# A minibinder on the strands of an Arthrobacter DUF6314 protein

The surface this minibinder covers is built mostly from β-strands, with a few loops alongside. It belongs to a DUF6314 domain-containing protein from Arthrobacter, and it mixes aromatic rings and leucines with arginines and threonines. The 85-residue binder meets it with its first helix, the following loop and parts of its own strands.

Target sequence: MNEPFRLGAADTLLNYLHGSWTVERSLADHASGLTGRFTGVATFTFDDGALRHGERGSLAWAGSSPTPATRELFWRPTVEPQSAEVFFPDGRFFHCLDLSTGQDLPVHPCPPDVYRGEFVLVGRDHWQYRWRVSGPQKDLTLLTRLTRTAETESLRSSRGA

Starting binder: METVDDALDMLEAEGPEMPYRIIDPGFFGLPPEVVDALERDIEGWFARNPEAKGLRIRVEREGDDAVFSASKSEEPGAYDLNLEN

Predicted complex (target, then binder):
């Protein structure tokens, strides 16, 4: 693993995330050997001081035809500017995330399973994370890569390159 | 049948803590024999996937689209249909 990208001292995690990202996610089921893939767009929009994290795209499993899929999460700020708390749409807590060093290893227990995450900032316009899900009947890896979109890039550089 | 199975397979693989909403566009505009089979298709899927007993399947109608999601359940083979707009 290369050294993670570090946010500048004046940056917040929520400001880094804000905007639009292309999303590529692979799903590997190690118990069955089957794989899946999601491709789409993630948008992080401010709503009442939190970020609404919406994903919209196509999900395919084991070579089947892609199917439209969406997902929503909510990111709340903390007292630490380079961290957040992440919530499901129904208000349940998912995990914390502290990217002050550019990486974090959150854990989400969901008995009988455990979700172990690895989040890494790769650059100003790239970040990724992995979830490893382990349990009596589960052995999954979900790898997500996000790249800031041209729409966000266009807003930033509307006056030039 | 294949589309419903695909959505449920995806939800089972992701698990109830990654709450994807899988959309089957235009499902409720399909012939009535397909639409009316929805419950049977879900029940058949559970019968073929006994390892999915910790999953509750939810199907919502949004316009003509069917929206599939999952949550954690202590009841085996649980599902809810919310087909009113």
């Amino acid at each position: 693993m290369n050294e993670p990208f570090r946010l500048g001292a004046a940056d917040t995690l929520l400001n880094y995330l804000h905007g639009s990202w292309t999303v590529e996610r692979s799903l590997a089921d190690h118990a069955s050997g089957l794989t899946g893939r999601f491709t789409g767009v993630a948008t992080f929009t401010f709503d009442d001081g939190a970020l609404r994290h919406g994903e919209r795209g196509s999900l395919a499993w084991a070579g089947s035809s892609p199917t439209p899929a969406t997902r929503e999460l909510f990111w709340r700020p903390t007292v630490e500017p380079q961290s957040a708390e992440v919530f499901f749409p129904d208000g349940r807590f998912f995990h914390c995330l502290d990217l002050s060093t550019g990486q974090d290893l959150p854990v989400h227990p969901c008995p009988p399973d455990v979700y172990r995450g690895e989040f890494v900032l790769v650059g100003r316009d790239h970040w990724q994370y992995r979830w490893r899900v382990s349990g009596p009947q589960k052995d999954l890896t979900l790898l997500t890569r996000l790249t800031r979109t041209a729409e966000t890039e266009s807003l930033r550089s509307s006056r030039g390159a | 049948m294949e589309t419903v199975d695909d959505a449920l397979d995806m939800l089972e693989a992701e698990g109830p803590e990654m709450p994807y909403r899988i959309i089957d566009p235009g499902f409720f505009g399909l012939p009535p024999e397909v639409v009316d089979a929805l419950e049977r298709d879900i029940e058949g899927w559970f019968a073929r996937n006994p390892e999915a007993k910790g999953l509750r399947i939810r199907v919502e109608r949004e316009g003509d689209d069917a929206v599939f999601s999952a949550s954690k359940s202590e009841e085996p083979g649980a599902y809810d249909l919310n087909l009113e707009n």

Every structure and every change in binding here comes from computation, not measurement. Each candidate is made from the current lead, initially the starting binder, and compared with it.

## The binder's strands and the neighboring tyrosine

Carrying I23Y, the modelled complex appears far less stable than the current lead. Ile23, in the binder's first strand, forms a backbone hydrogen bond with target Pro68 and rests against that residue. The tyrosine variant has no reliable pose, so its contacts are unknown, but a large ring may fit poorly where a compact side chain sat.

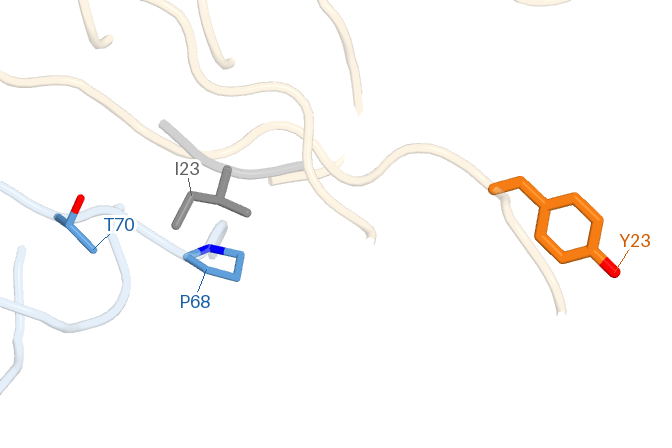
I23Y laid onto the earlier pose, with the old side chain gray, the new one orange, and target Pro68 and Thr70 blue. Here and below, any dashes link polar atoms that lie close in one sampled model; only those that persist from model to model count as bonds in the text.

The K72E variant is predicted to bind far less tightly than the current lead. Lys72, in the binder's third strand, lies against target Cys110 and hydrogen-bonds to the backbone of target Pro111. With glutamate, the binder cannot be placed with confidence. The shorter acidic side chain plausibly lacks both the reach and the hydrogen-bond donor this spot favors.

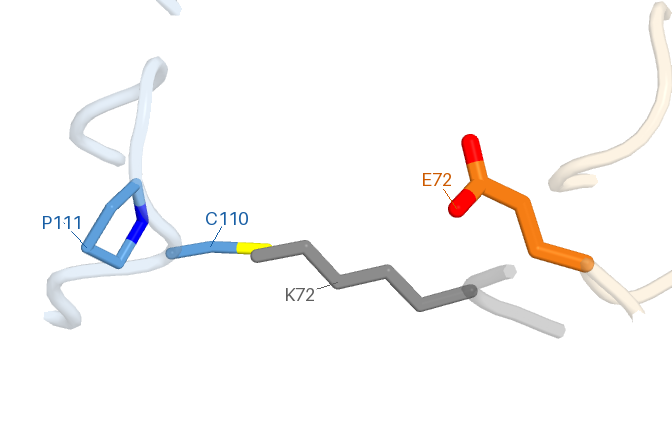
K72E laid onto the earlier pose beside target Cys110 and Pro111.

The computed verdict on Y20N is much weaker binding. Binder Tyr20 sits in the loop after the first helix, hydrogen-bonding to target Arg25 and nestling against target Phe38 and Arg71. Asparagine is polar too, but probably too small to span these partners, and no convincing complex emerges.

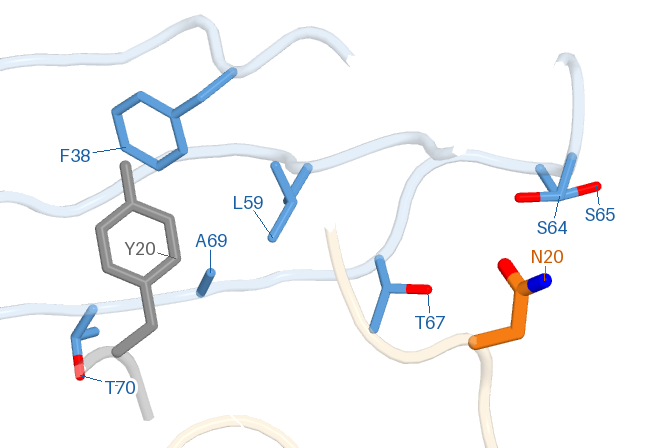
Y20N laid onto the earlier pose among target residues including Phe38, Leu59 and Ala69.

With K72A, the predicted complex looks much less stable than the current lead. Its arrangement is uncertain, but a methyl group can hardly replace lysine against target Cys110 and Pro111. Since alanine is neutral, the earlier glutamate's negative charge seems an incomplete explanation.

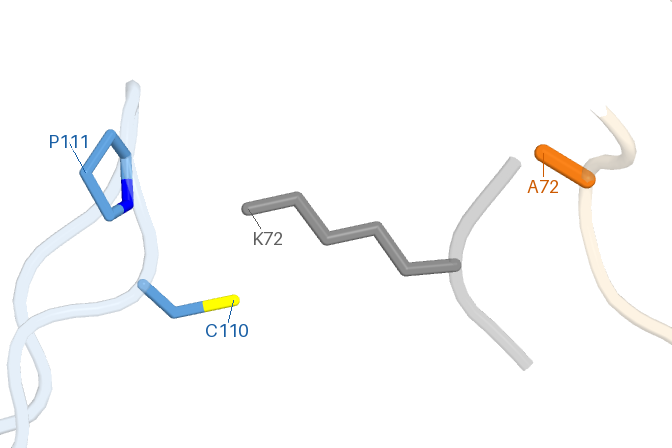
K72A laid onto the earlier pose near target Cys110 and Pro111.

The I23F candidate is expected to bind far more weakly than the current lead. Like tyrosine, phenylalanine yields no dependable pose. It has no hydroxyl, which suggests that aromatic bulk beside target Pro68, or the loss of isoleucine's strand-friendly branching, is the shared problem.

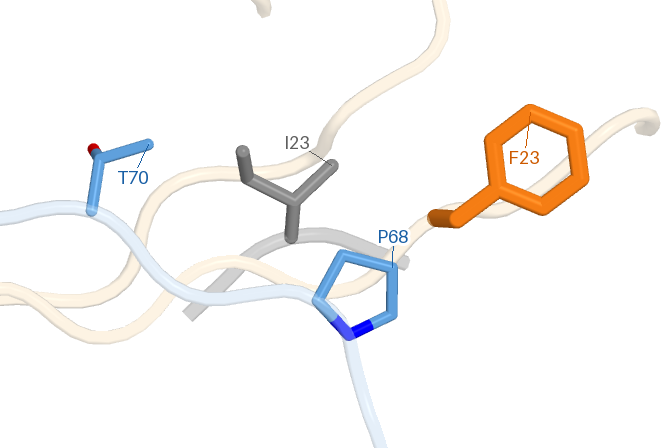
I23F laid onto the earlier pose beside target Pro68 and Thr70.

For R21Q, predicted binding holds about steady. Binder Arg21, in the first strand, pairs its backbone with that of target Thr70. Glutamine keeps this pairing and adds a hydrogen bond to the same threonine, with no evident benefit. The backbone may matter more than the side chain here, and the current lead keeps arginine.

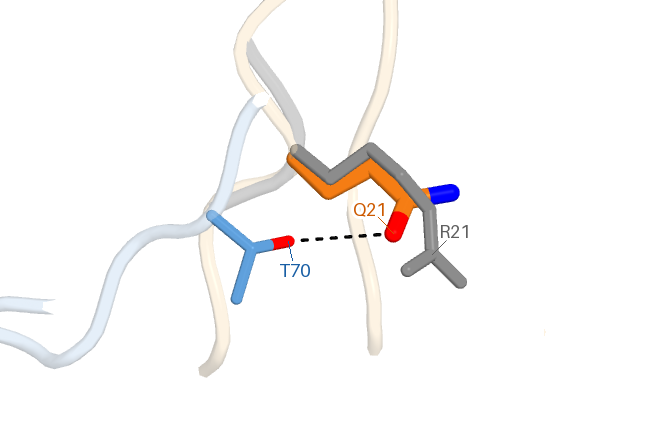
R21Q beside target Thr70.

## The central loop and the aromatic patch

Carrying E17Q, the complex is modelled as far less stable than the current lead. Glu17, in the binder's central loop, forms a salt bridge with target Arg92 and a hydrogen bond with target His108, while also touching the target's Phe88, Cys110 and Tyr115. Glutamine has nearly the same shape yet gives no trustworthy pose, pointing to the negative charge as the missing ingredient.

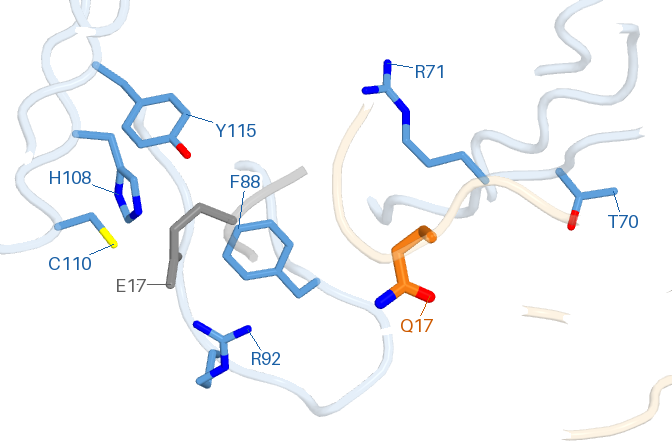
E17Q laid onto the earlier pose among target residues including Phe88, Arg92 and His108.

The M18Y variant binds far less tightly than the current lead in the prediction. Binder Met18 reaches from the same loop to target Phe94, Tyr115 and Trp131. Flexible methionine can mold itself to such rings, whereas a rigid tyrosine with a polar tip may not. The variant's placement remains unresolved.

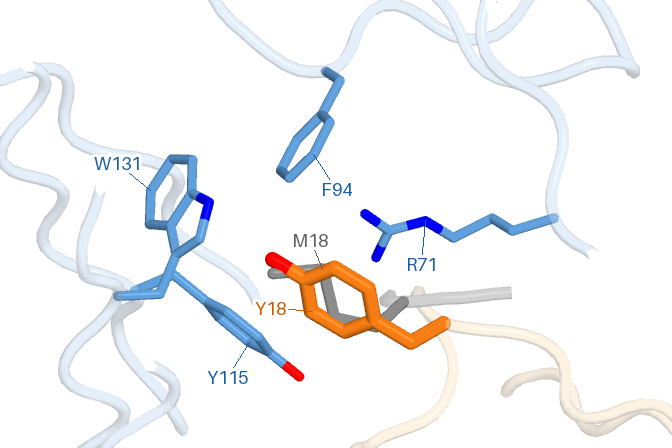
M18Y laid onto the earlier pose with target Arg71, Phe94, Tyr115 and Trp131.

## The helix margin and the third strand

The computed verdict on E12L is improved binding, and this candidate becomes the current lead. Glu12, in the binder's first helix, only grazes target Lys138, and leucine makes no lasting contact with the target. The contacts do not explain the gain, though leucine might help the binder's own helix.

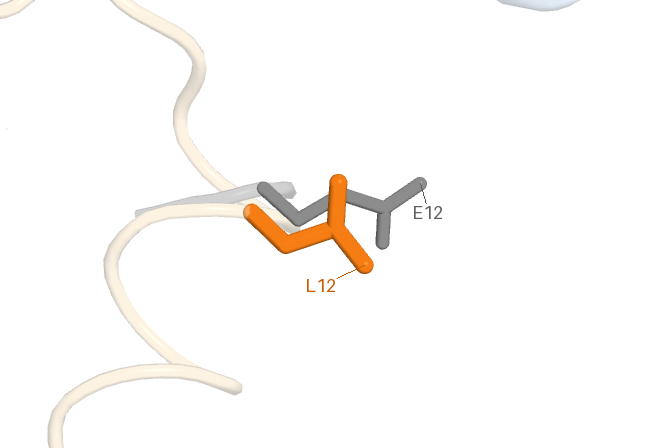
E12L, with no target residue close enough to be drawn.

With K72V, the modelled complex appears far less stable than the current lead, which now carries Leu12. Valine offers a hydrophobic surface for target Cys110, but its short side chain cannot donate a hydrogen bond to target Pro111. Again no clear pose results, supporting the inference that lysine's length and amino group matter.

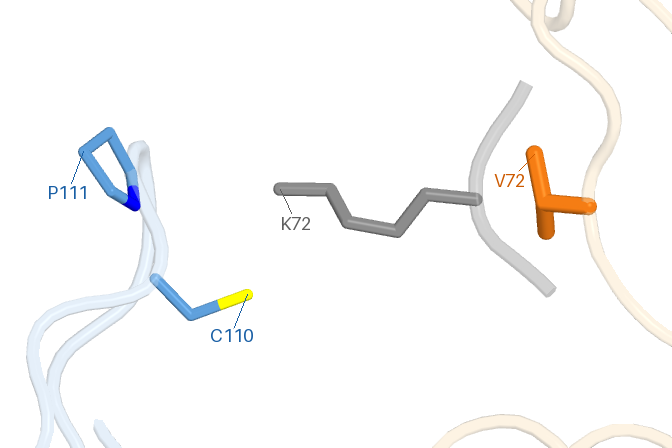
K72V laid onto the earlier pose beside target Cys110 and Pro111.

## Along the central loop

The Y20Q variant is predicted to bind much less tightly than the current lead. In that lead, binder Tyr20 touches target Phe38, Leu59 and Arg71 and hydrogen-bonds to target Arg25. Glutamine reaches farther than asparagine but also leaves the pose in doubt, so a polar group without the ring seems insufficient.

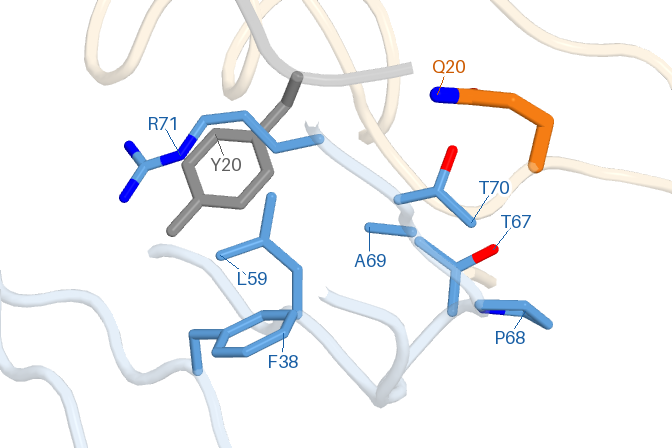
Y20Q laid onto the earlier pose among target residues including Phe38, Leu59 and Arg71.

For P19R, predicted binding worsens sharply. Binder Pro19 leans on target Phe88, a common pairing of proline with an aromatic ring. The arginine variant has no credible placement, perhaps because it gives up both that fit and proline's stiffening of the loop.

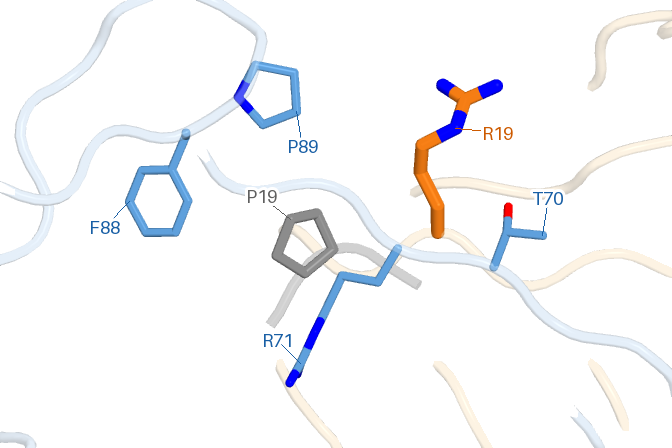
P19R laid onto the earlier pose with target Thr70, Arg71, Phe88 and Pro89.

Carrying M18S, the computed complex appears less stable than the current lead. Methionine here touches target Phe94, Tyr115, Trp131 and Leu142, while serine keeps no persistent contact. Binder Glu17 also loses its hydrogen bond to target His108. A new backbone hydrogen bond between binder Leu12 and target Lys138, and contact between binder Pro19 and target Arg71, do not make up the difference. Underfilling this site seems to cost less than forcing tyrosine into it.

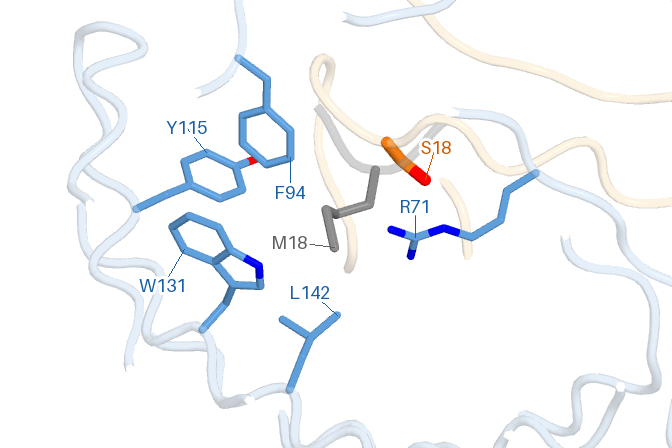
M18S with target Arg71, Phe94, Tyr115, Trp131 and Leu142.

## Around target Thr67 and the nearby leucines

The E2V variant is predicted to bind more tightly than the current lead. Glu2, near the binder's N-terminus, has no regular partner on the target, whereas valine settles against target Thr67. A small hydrophobic side chain plausibly suits threonine's methyl group. The edit is carried forward, making E2V/E12L the current lead.

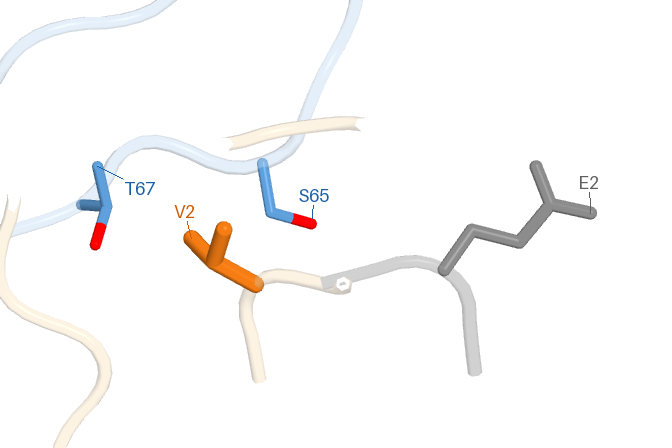
E2V near target Ser65 and Thr67, with the old binder laid onto the new pose.

The computed verdict on D6Q is essentially unchanged binding. Asp6, in the binder's first helix, just brushes target Ser64, and the longer glutamine makes fuller contact. Meanwhile, binder Lys72 loses its hydrogen bond to the backbone of target Pro111. These changes may offset each other, and the edit is not kept.

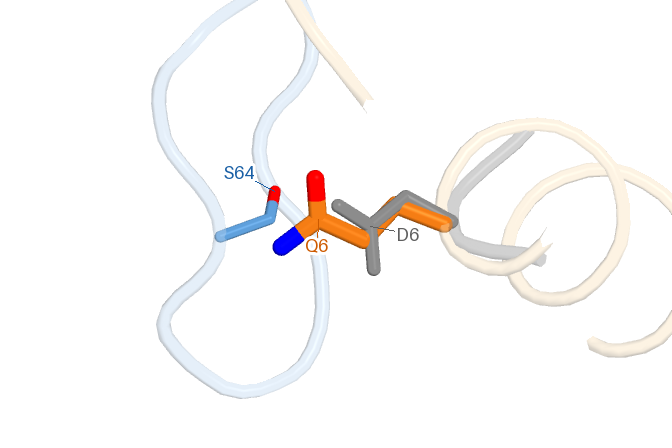
D6Q beside target Ser64.

With P25L, the predicted complex looks far less stable than the current lead. Binder Pro25, in the loop after the first strand, sits against target Pro68. Leucine is also nonpolar but gives no reliable pose, suggesting that proline's compact shape or backbone restraint is what counts.

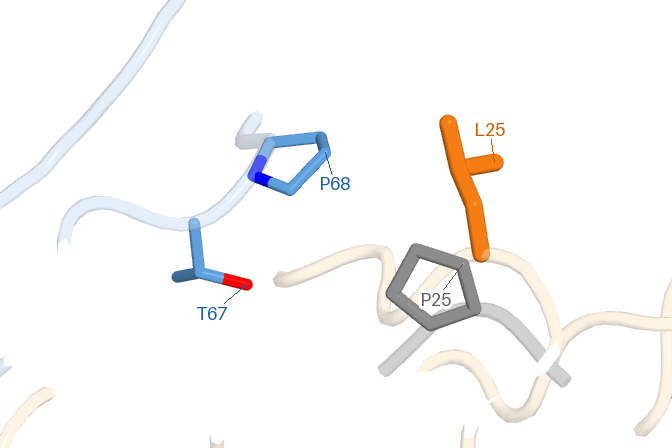
P25L beside target Thr67 and Pro68.

The E14L variant is expected to bind more tightly than the current lead, and the edit is kept. Both glutamate and leucine at this position in the binder's first helix touch target Leu27, but leucine probably makes a better hydrophobic partner. Binder Met18 also gains contact with target Leu142 and loses it with target Phe94, so nearby repacking may contribute.

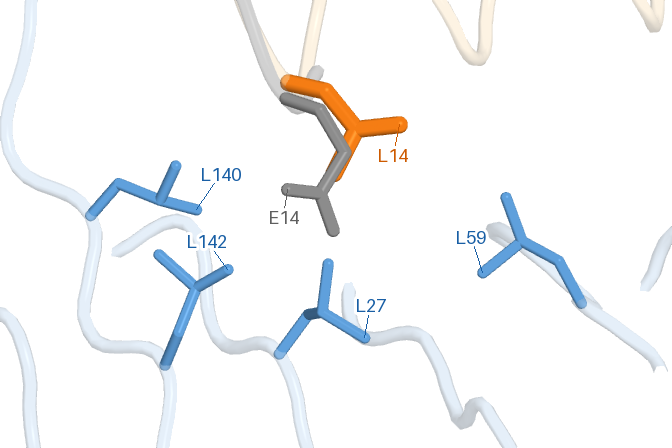
E14L with target Leu27, Leu59, Leu140 and Leu142.

## The whole interface

The best design overall carries E2V/E12L/E14L. It is predicted to bind far better than the starting binder, and its interface is modelled with confidence.

Final binder: MVTVDDALDMLLALGPEMPYRIIDPGFFGLPPEVVDALERDIEGWFARNPEAKGLRIRVEREGDDAVFSASKSEEPGAYDLNLEN

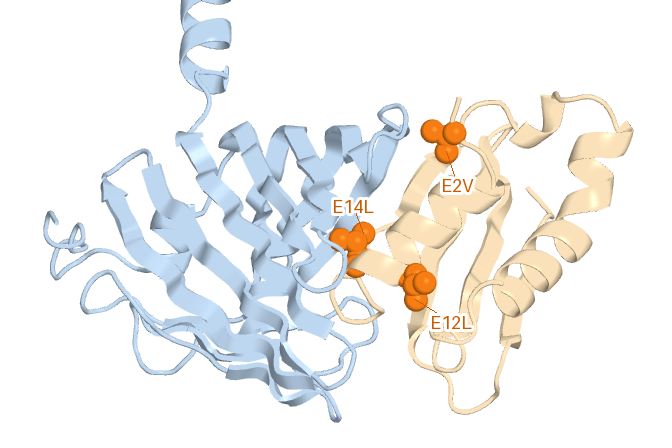
The final complex, with the target pale blue, the binder pale orange and the side chains changed by E2V/E12L/E14L as orange spheres.

The predictions favor a binder anchored by its central loop. That means a negative charge at position 17 for target Arg92, flexible methionine at 18 for target Tyr115 and Trp131, proline at 19 against target Phe88, and tyrosine at 20 between target Arg25, Phe38 and Arg71. Binder positions 21 and 23 add backbone pairing with the target's strand, with arginine or glutamine acceptable at 21. Compact Ile23 and Pro25 on the binder suit target Pro68, and binder Lys72 supplies a long hydrogen-bond donor for target Pro111.

Around that core, the predictions prefer hydrophobic side chains to glutamate at binder positions 2 and 14, facing target Thr67 and Leu27, and at 12, where the reason is unclear. They argue against aromatic rings at 23, neutralizing 17, tyrosine or serine at 18, amides at 20, and giving up either interface proline or the lysine at 72.